Design review of a minibinder against a bacterial cupin

The target was a bacterial protein of the cupin family, possibly a single domain of it.

Target sequence: MPVIESADAPIFEAPFMTAVGLAAPSRGSTENSVWRFIMHPGNPGHAHAVSREEIFVALSGQASVTIDGETREFHAGDTLIVPPHTVFSVSVPGDEPFEAVAILPVGAYAQAPGGAPISPPWAQ

The site combined a short stretch of strand with neighboring loops rich in proline and aromatic residues. A 78-residue minibinder faced it with its second and third helices.

Starting binder sequence: GVRELLREVKRLLRELRRHVEQNDDPRARFVLPDTEQEVAAFEADPDADPARVAAIYRTMIRFLRRYLARLEEEARRQ

Predicted starting complex, target first:
Amino acid sequence: MPVIESADAPIFEAPFMTAVGLAAPSRGSTENSVWRFIMHPGNPGHAHAVSREEIFVALSGQASVTIDGETREFHAGDTLIVPPHTVFSVSVPGDEPFEAVAILPVGAYAQAPGGAPISPPWAQ
Amino acid sequence: GVRELLREVKRLLRELRRHVEQNDDPRARFVLPDTEQEVAAFEADPDADPARVAAIYRTMIRFLRRYLARLEEEARRQ
Repeated sequence: MPVIESADAPIFEAPFMTAVGLAAPSRGSTENSVWRFIMHPGNPGHAHAVSREEIFVALSGQASVTIDGETREFHAGDTLIVPPHTVFSVSVPGDEPFEAVAILPVGAYAQAPGGAPISPPWAQ
Repeated sequence: GVRELLREVKRLLRELRRHVEQNDDPRARFVLPDTEQEVAAFEADPDADPARVAAIYRTMIRFLRRYLARLEEEARRQ
């Protein structure tokens, strides 16, 4: 059955964010990984790039996005498109959590400047 | 202060690293390098606001302590 119930979604926690796995190869997708990305208040933002295009669709709250040295507000309903190998960060300066759906092609990795590549576990 | 908080963050990260080396836990494999990179960024920034950095380190400490306790509890049940 291609419908994946929300109760079965794996949850991945870190100090400033929670990822809820939606689509990934381990859950039956072949080309796209999708997750809910909940950024907790006070999230300072990690500067990183991804090896493939990443798309965020904001669901609730507000974040600050920095890409190519420019900073913009990112509100519920907005869409952010991050090209491959483009350093960006998303921070949550206010008191409310920020939530978005993130879409990334299967097989992509994330990499901070000067860091090792990391494959997000929620996208595996 | 900031230095004391940083020492505690690093102590907890060493403990998490030992867990990652002993167990195949995909969640810990993400949390460890993600947090290490954040700490390195703050260490390298002389202009970072000390009060803000301290608050960030306190949040990391609370999370890491809870996370490690959960991992230990899960290991005992296996």

All structures here were predicted, and every binding outcome was computed from them rather than measured. Each candidate was made from the running best, which at first was the starting binder.

The first candidate combined R27→P and Q37→N in helix 2. Binder R27 had hydrogen-bonded to the backbone of target I11 and rested on F12, while Q37 grazed target A112, G115, A116 and I118. Against the starting binder, the pair was predicted to be better, and both mutations were carried forward. P27 kept only the F12 contact, N37 stayed peripheral, and binder F30 picked up target I118. The hydrogen bond was apparently dispensable, though neither mutation could be credited alone.

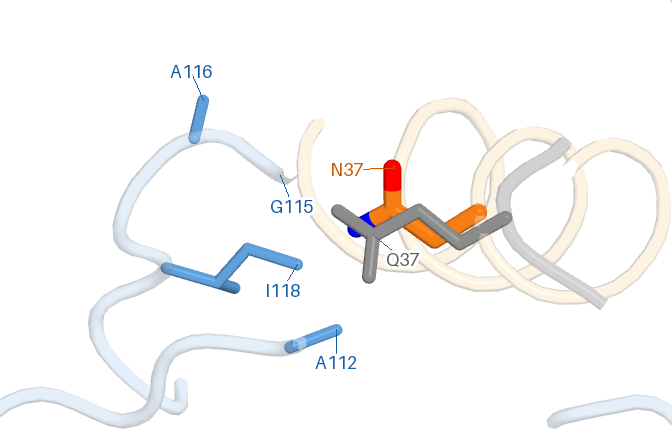
Q37→N near target A112, G115, A116 and I118, with the old side chain in gray, the new one in orange and target residues in blue. These views use one predicted model apiece and draw its polar contacts as dashes; the text follows the consensus of the predictions, so the two can differ.

Next came F30→M with R70→K. Binder F30 had lain against target I118, P121 and W122, and R70, in helix 3, had formed a salt bridge with target E13. Predicted affinity fell sharply, and the pair was dropped. M30 reached the same partners, but K70 held no stable contact. A poorer fit of flexible methionine, the missing salt bridge or both may have been responsible.

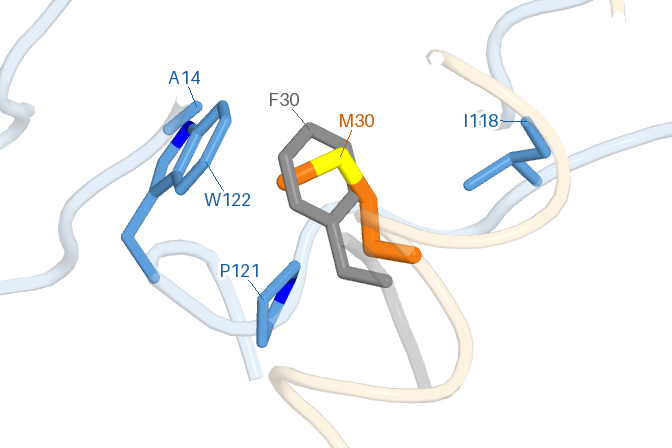
F30→M beside target A14, I118, P121 and W122.

F30→K was then paired with E38→F, replacing the same phenylalanine and a helix 2 glutamate that leaned on target H46 and hydrogen-bonded to it. For modelled binding, the combination was highly detrimental and was rejected. The binder could not be placed reliably, so its new contacts were unknown. A charged lysine facing a nonpolar patch was one plausible cause.

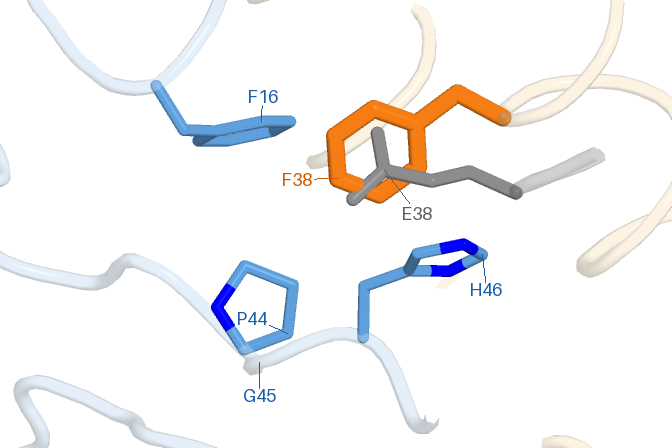
E38→F with target F16, P44, G45 and H46.

Another candidate carried P33→I and F63→A. Binder P33, in helix 2, had touched target I118, and F63, in helix 3, had covered target E13, A14 and P15. The mutations greatly weakened predicted binding and were not kept. I33 still met I118, but A63 reached only P15. Binder V31 gained target A14, while E38 lost its hydrogen bond to target H46. Removing the broad ring from the strand probably hurt, although that change was never isolated.

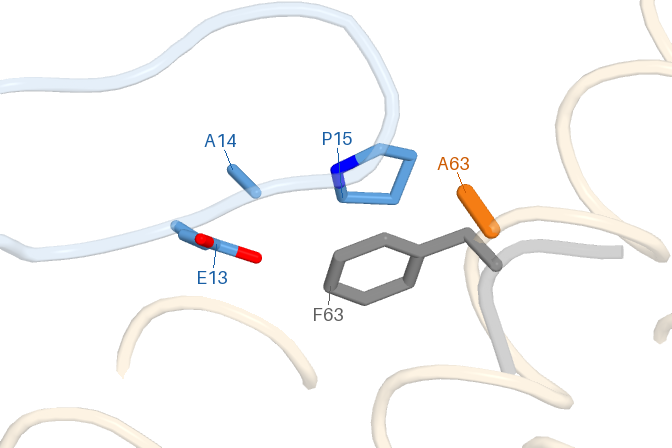
F63→A against target E13, A14 and P15.

N37→L and E38→Q altered adjacent binder residues, the first brushing target A112 and I118 and the second hydrogen-bonded to target H46. This variant was predicted to bind worse and was set aside. L37 settled on A112, and Q38 stayed against H46 without the hydrogen bond. Binder F30 also lost target I118, and R70 its salt bridge, so the cost may have been spread across the interface.

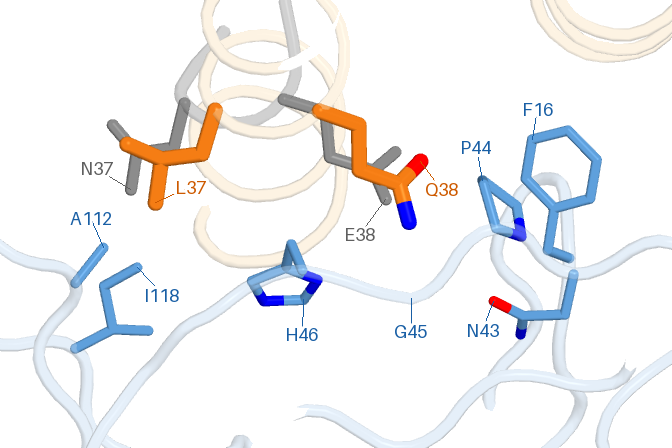
N37→L and E38→Q among target F16, P44, H46, A112 and I118.

D34→G removed a helix 2 side chain that only skimmed target A14, H46 and I118. Compared with the running best, it produced far looser computed binding and was discarded. G34 made no lasting contact. Such light contacts hardly explained the size of the loss. Glycine may have destabilized the helix, or the aspartate may have supplied a useful polar partner near H46.

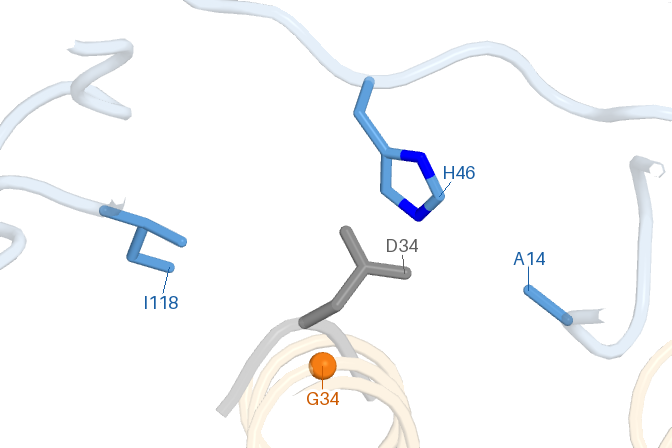
D34→G near target A14, H46 and I118.

In helix 3, I56→F came with T59→S. Both original residues had rested on target F16, and I56 also on target P44. The prediction was far worse than for the running best, which stayed in place. No dependable bound arrangement emerged. A rigid ring at 56 might have crowded the site, and serine lacks threonine's methyl group, but these effects could not be separated.

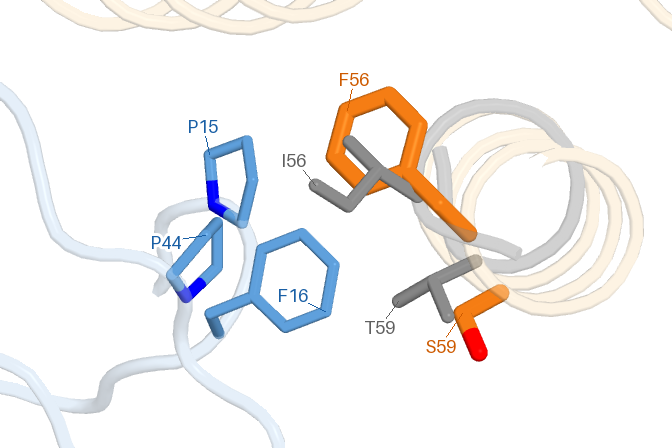
I56→F and T59→S beside target P15, F16 and P44.

P33→W replaced the binder proline whose only partner was target I118. With this mutation, predicted affinity rose greatly, and the candidate became the running best. W33 spread across target H46, H48, A110, Q111 and I118. Binder P27 gained target P121, F30 gained target M17, and N37 gained target H46. The large indole probably covered loop surface that proline could not reach. The gain came despite the loss of the binder's E38 hydrogen bond and R70 salt bridge, suggesting that neither was essential.

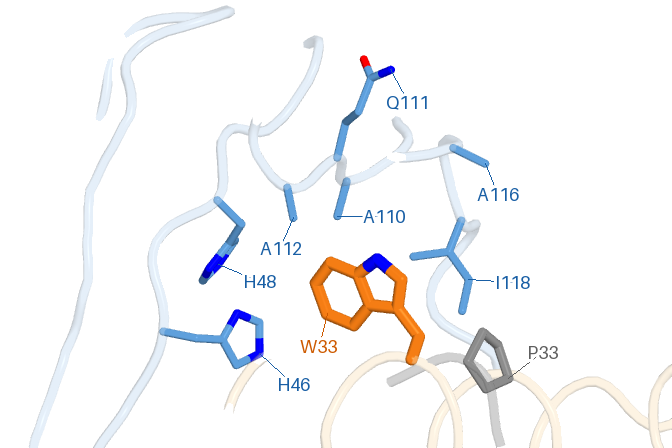
P33→W among target H46, H48, A110, Q111 and I118.

A55→S changed a helix 3 residue with no regular target partner. For predicted binding it was neutral, and it was not adopted. S55 likewise stayed off the target, which probably explained the tolerance. Binder V31 met target A14 and binder R52 hydrogen-bonded to the backbone of target G42, with no evident benefit.

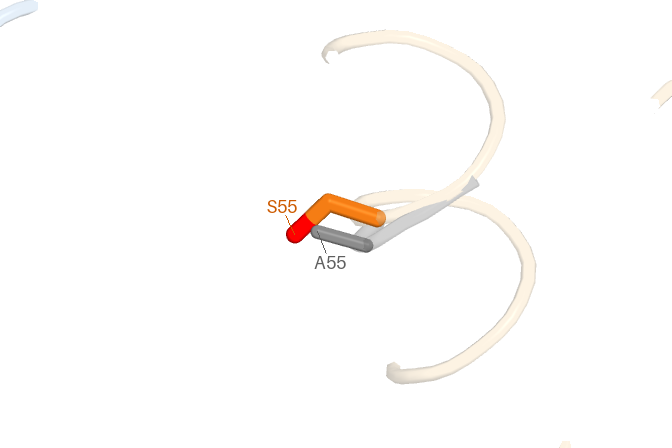
A55→S, with no target residue near enough to be drawn.

E38→I and F42→I were tried together in helix 2. Binder E38 had by then lain against target P44 and H46, and F42 against P44. The pair strengthened modelled binding and was carried forward. I38 contacted target F16 and P44, I42 had no persistent contact, and binder V31 gained target A14. A nonpolar side chain plausibly suited the F16 and P44 rings better than a carboxylate, although the change at 42 may also have contributed.

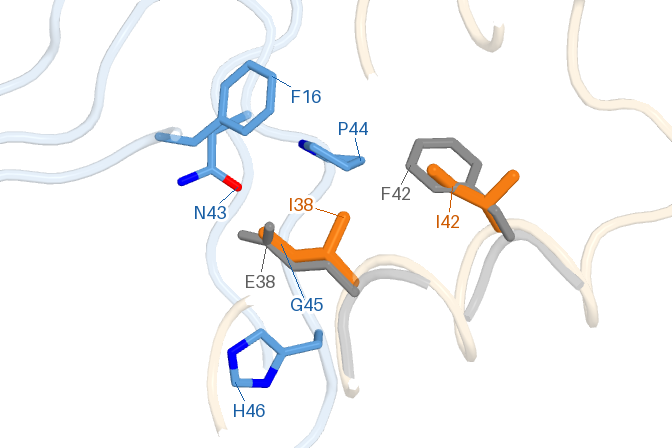
E38→I and F42→I near target F16, N43, P44, G45 and H46.

A41→L was combined with I56→R. Binder A41 had just reached target G45 from helix 2, while I56 sat on target F16 and P44. The variant was predicted to bind about as well, and the running best was retained. L41 touched P44, and R56 kept both of isoleucine's partners while hydrogen-bonding to the backbone of target G42. Arginine's flexible hydrocarbon stem may have substituted for isoleucine in a way a rigid phenyl ring could not.

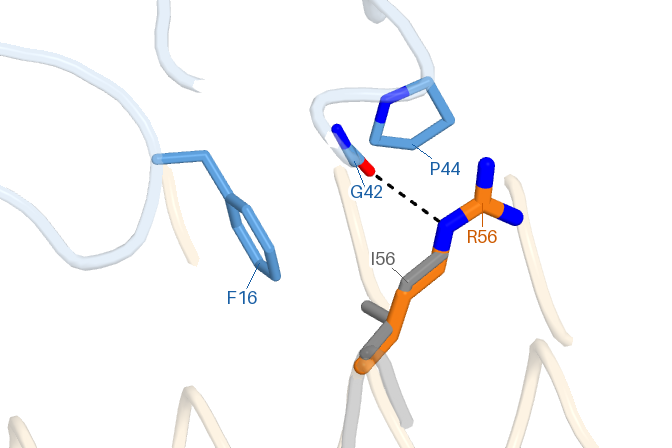
I56→R beside target F16, G42 and P44.

I38→M exchanged the helix 2 isoleucine lying on target F16 and P44. Relative to the running best, it gave equivalent computed binding and was not kept. M38 held both partners and added target H46, while binder M60 lost target P15 and F16. The gain and losses may have cancelled.

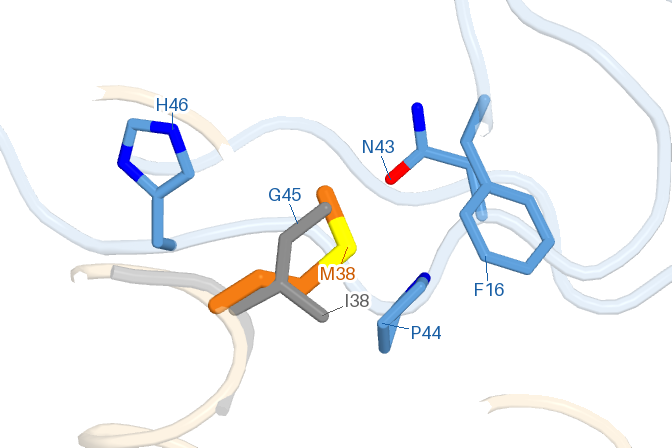
I38→M with target F16, N43, P44, G45 and H46.

W33→Q came with Y67→K. Binder W33 had spanned target H46, H48, A110 and I118, whereas Y67, in helix 3, had no consistent partner. The pair was predicted to be worse and was dropped. Q33 retained only I118, and K67 stayed clear of the target. Binder R29 lost target I118, D34 lost a hydrogen bond to target H46, and M60 lost target P15. The missing indole was the likelier cause, in keeping with the effect of P33→W alone.

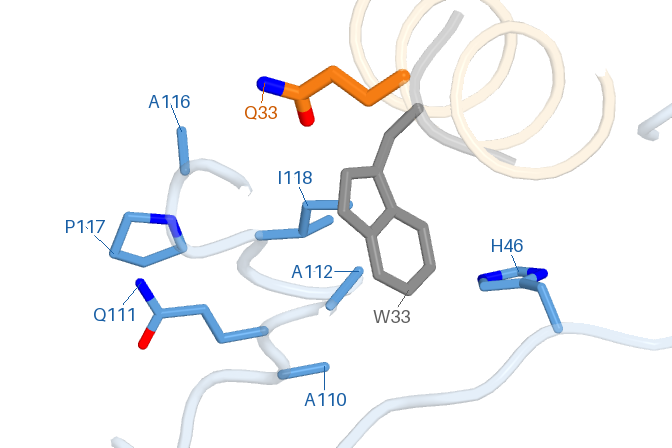
W33→Q near target H46, A110, Q111, A112 and I118.

R29→N and R52→L replaced binder arginines, one resting on target I118 from helix 2 and the other bonded to the backbone of target G42 from helix 3. Expected affinity held steady, and neither mutation was adopted. N29 only grazed I118, L52 lost the hydrogen bond, and binder M60 slipped off target P15. Both arginine contacts therefore seemed to contribute little.

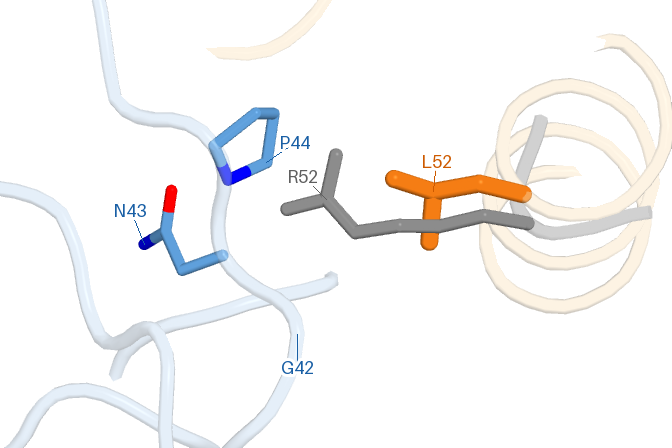
R52→L beside target G42, N43 and P44.

P27→W was paired with F30→L. Binder P27 had touched target F12 and P121, and F30 had met target M17, P121 and W122. For modelled binding the pair was neutral, leaving the running best unchanged. W27 stretched over target P10, I11, F12, P121 and W122, while L30 contacted target F12, I118, P121 and W122. Binder V31 moved from target A14 to F12, and M60 lost target F16. The larger residue at 27 may have compensated for the smaller one at 30.

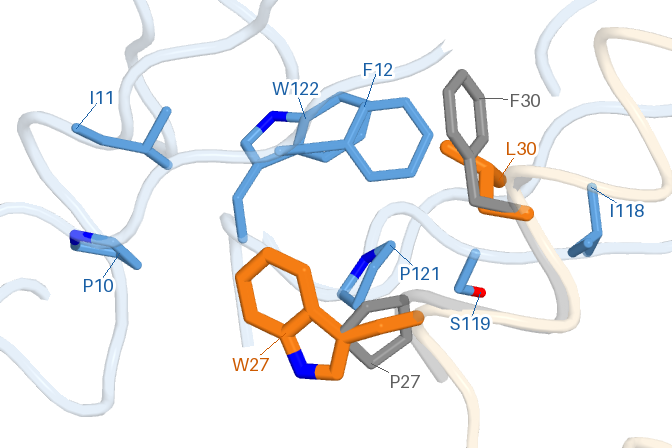
P27→W and F30→L among target P10, I11, F12, I118, P121 and W122.

F30→H alone changed the binder ring facing target M17, P121 and W122. It left predicted binding essentially as it was and was not carried forward. H30 kept all of those partners, suggesting that a flat ring could serve here even when smaller and more polar.

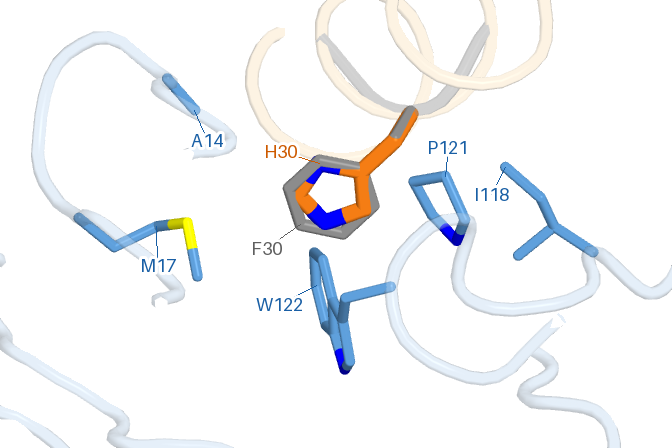
F30→H against target A14, M17, I118, P121 and W122.

P27→A and F30→Y revisited the binder proline on target F12 and P121 and the phenylalanine on target M17, P121 and W122. In the prediction this variant bound no differently, so it was set aside. A27 kept only F12, Y30 added target I118 to the ring's partners, and binder M60 lost target F16. Tyrosine probably preserved the aromatic packing, and proline appeared not to be required at 27.

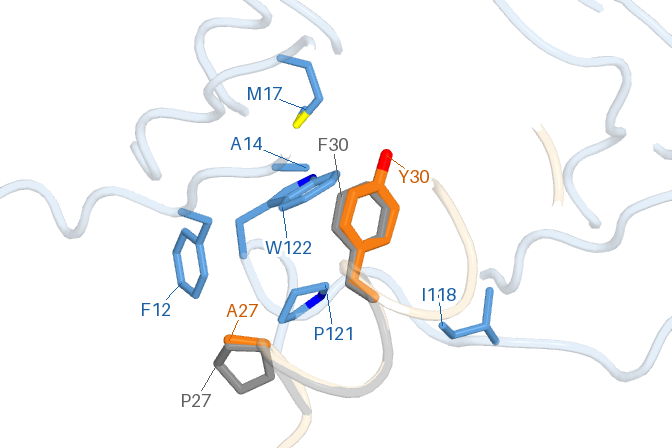
P27→A and F30→Y near target F12, M17, I118, P121 and W122.

M60→W changed the helix 3 methionine lying against target P15 and F16. Compared with the running best, it produced much looser predicted binding and was rejected. W60 touched the same residues, and binder F30 gained target A14, so the contacts did not explain the loss. The rigid indole may have been too bulky for this position.

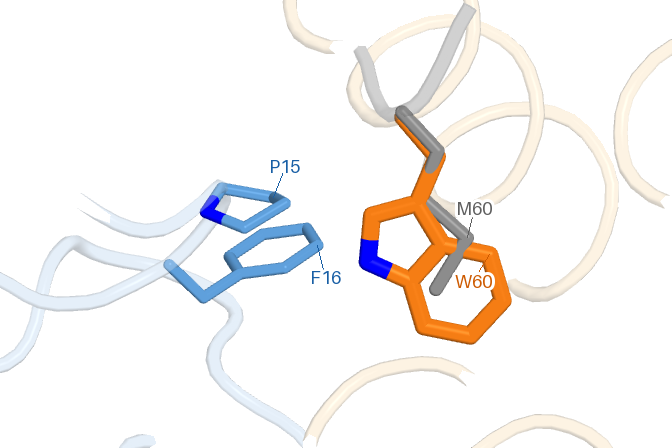
M60→W beside target P15 and F16.

D47→G, at a binder loop residue with no stable target contact, was combined with M60→I at the same methionine on target P15 and F16. The computed result was equivalent to the running best, which was retained. G47 remained uninvolved, and I60 touched only P15. Position 60 seemed to tolerate reduced contact better than added bulk.

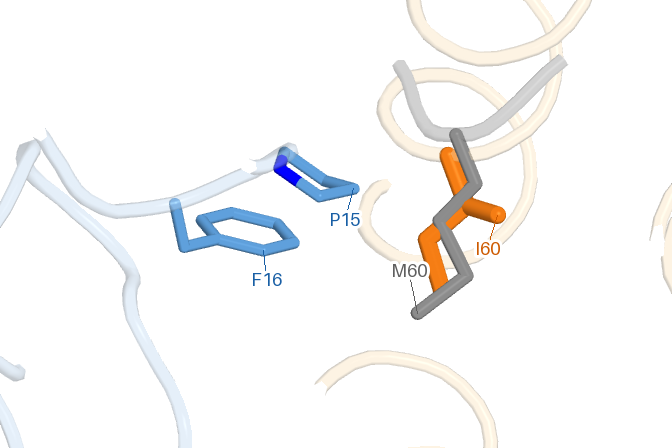
M60→I beside target P15 and F16.

The best design overall carried R27→P, P33→W, Q37→N, E38→I and F42→I. It was predicted to bind far better than the starting binder, and its interface was modelled with confidence.

Final binder sequence: GVRELLREVKRLLRELRRHVEQNDDPPARFVLWDTENIVAAIEADPDADPARVAAIYRTMIRFLRRYLARLEEEARRQ

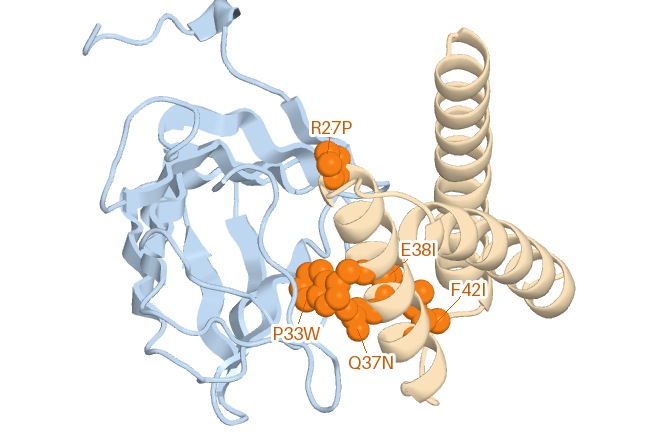
The final complex, with the target in pale blue, the binder in pale orange and the side chains that differ from the start as orange spheres.

Taken together, the predictions favored broad nonpolar and aromatic contact along binder helix 2. The clearest preference was tryptophan at 33, spanning target H46, H48, A110 and I118. Binder position 30, facing target M17, P121 and W122, accepted phenylalanine or histidine, as well as tyrosine or leucine alongside changes at 27. Isoleucine or methionine suited position 38 against target F16 and P44. Aspartate at 34, hydrogen-bonded to target H46 in the final model, was worth preserving, although only glycine was compared with it.

On helix 3, the predictions favored keeping F63 over target E13, A14 and P15, I56 and T59 against target F16, and a medium-sized nonpolar residue at 60. The evidence for 56, 59 and 63 came only from paired mutations, one of which showed arginine to be tolerated at 56. The hydrogen bonds from binder positions 27 and 52 and the salt bridge from 70 appeared expendable. The clearest things to avoid were glycine at 34 and tryptophan at 60. With less certainty, because each came with a second mutation, the predictions also disfavored methionine or lysine at 30, glutamine at 33, phenylalanine at 38 or 56, and alanine at 63.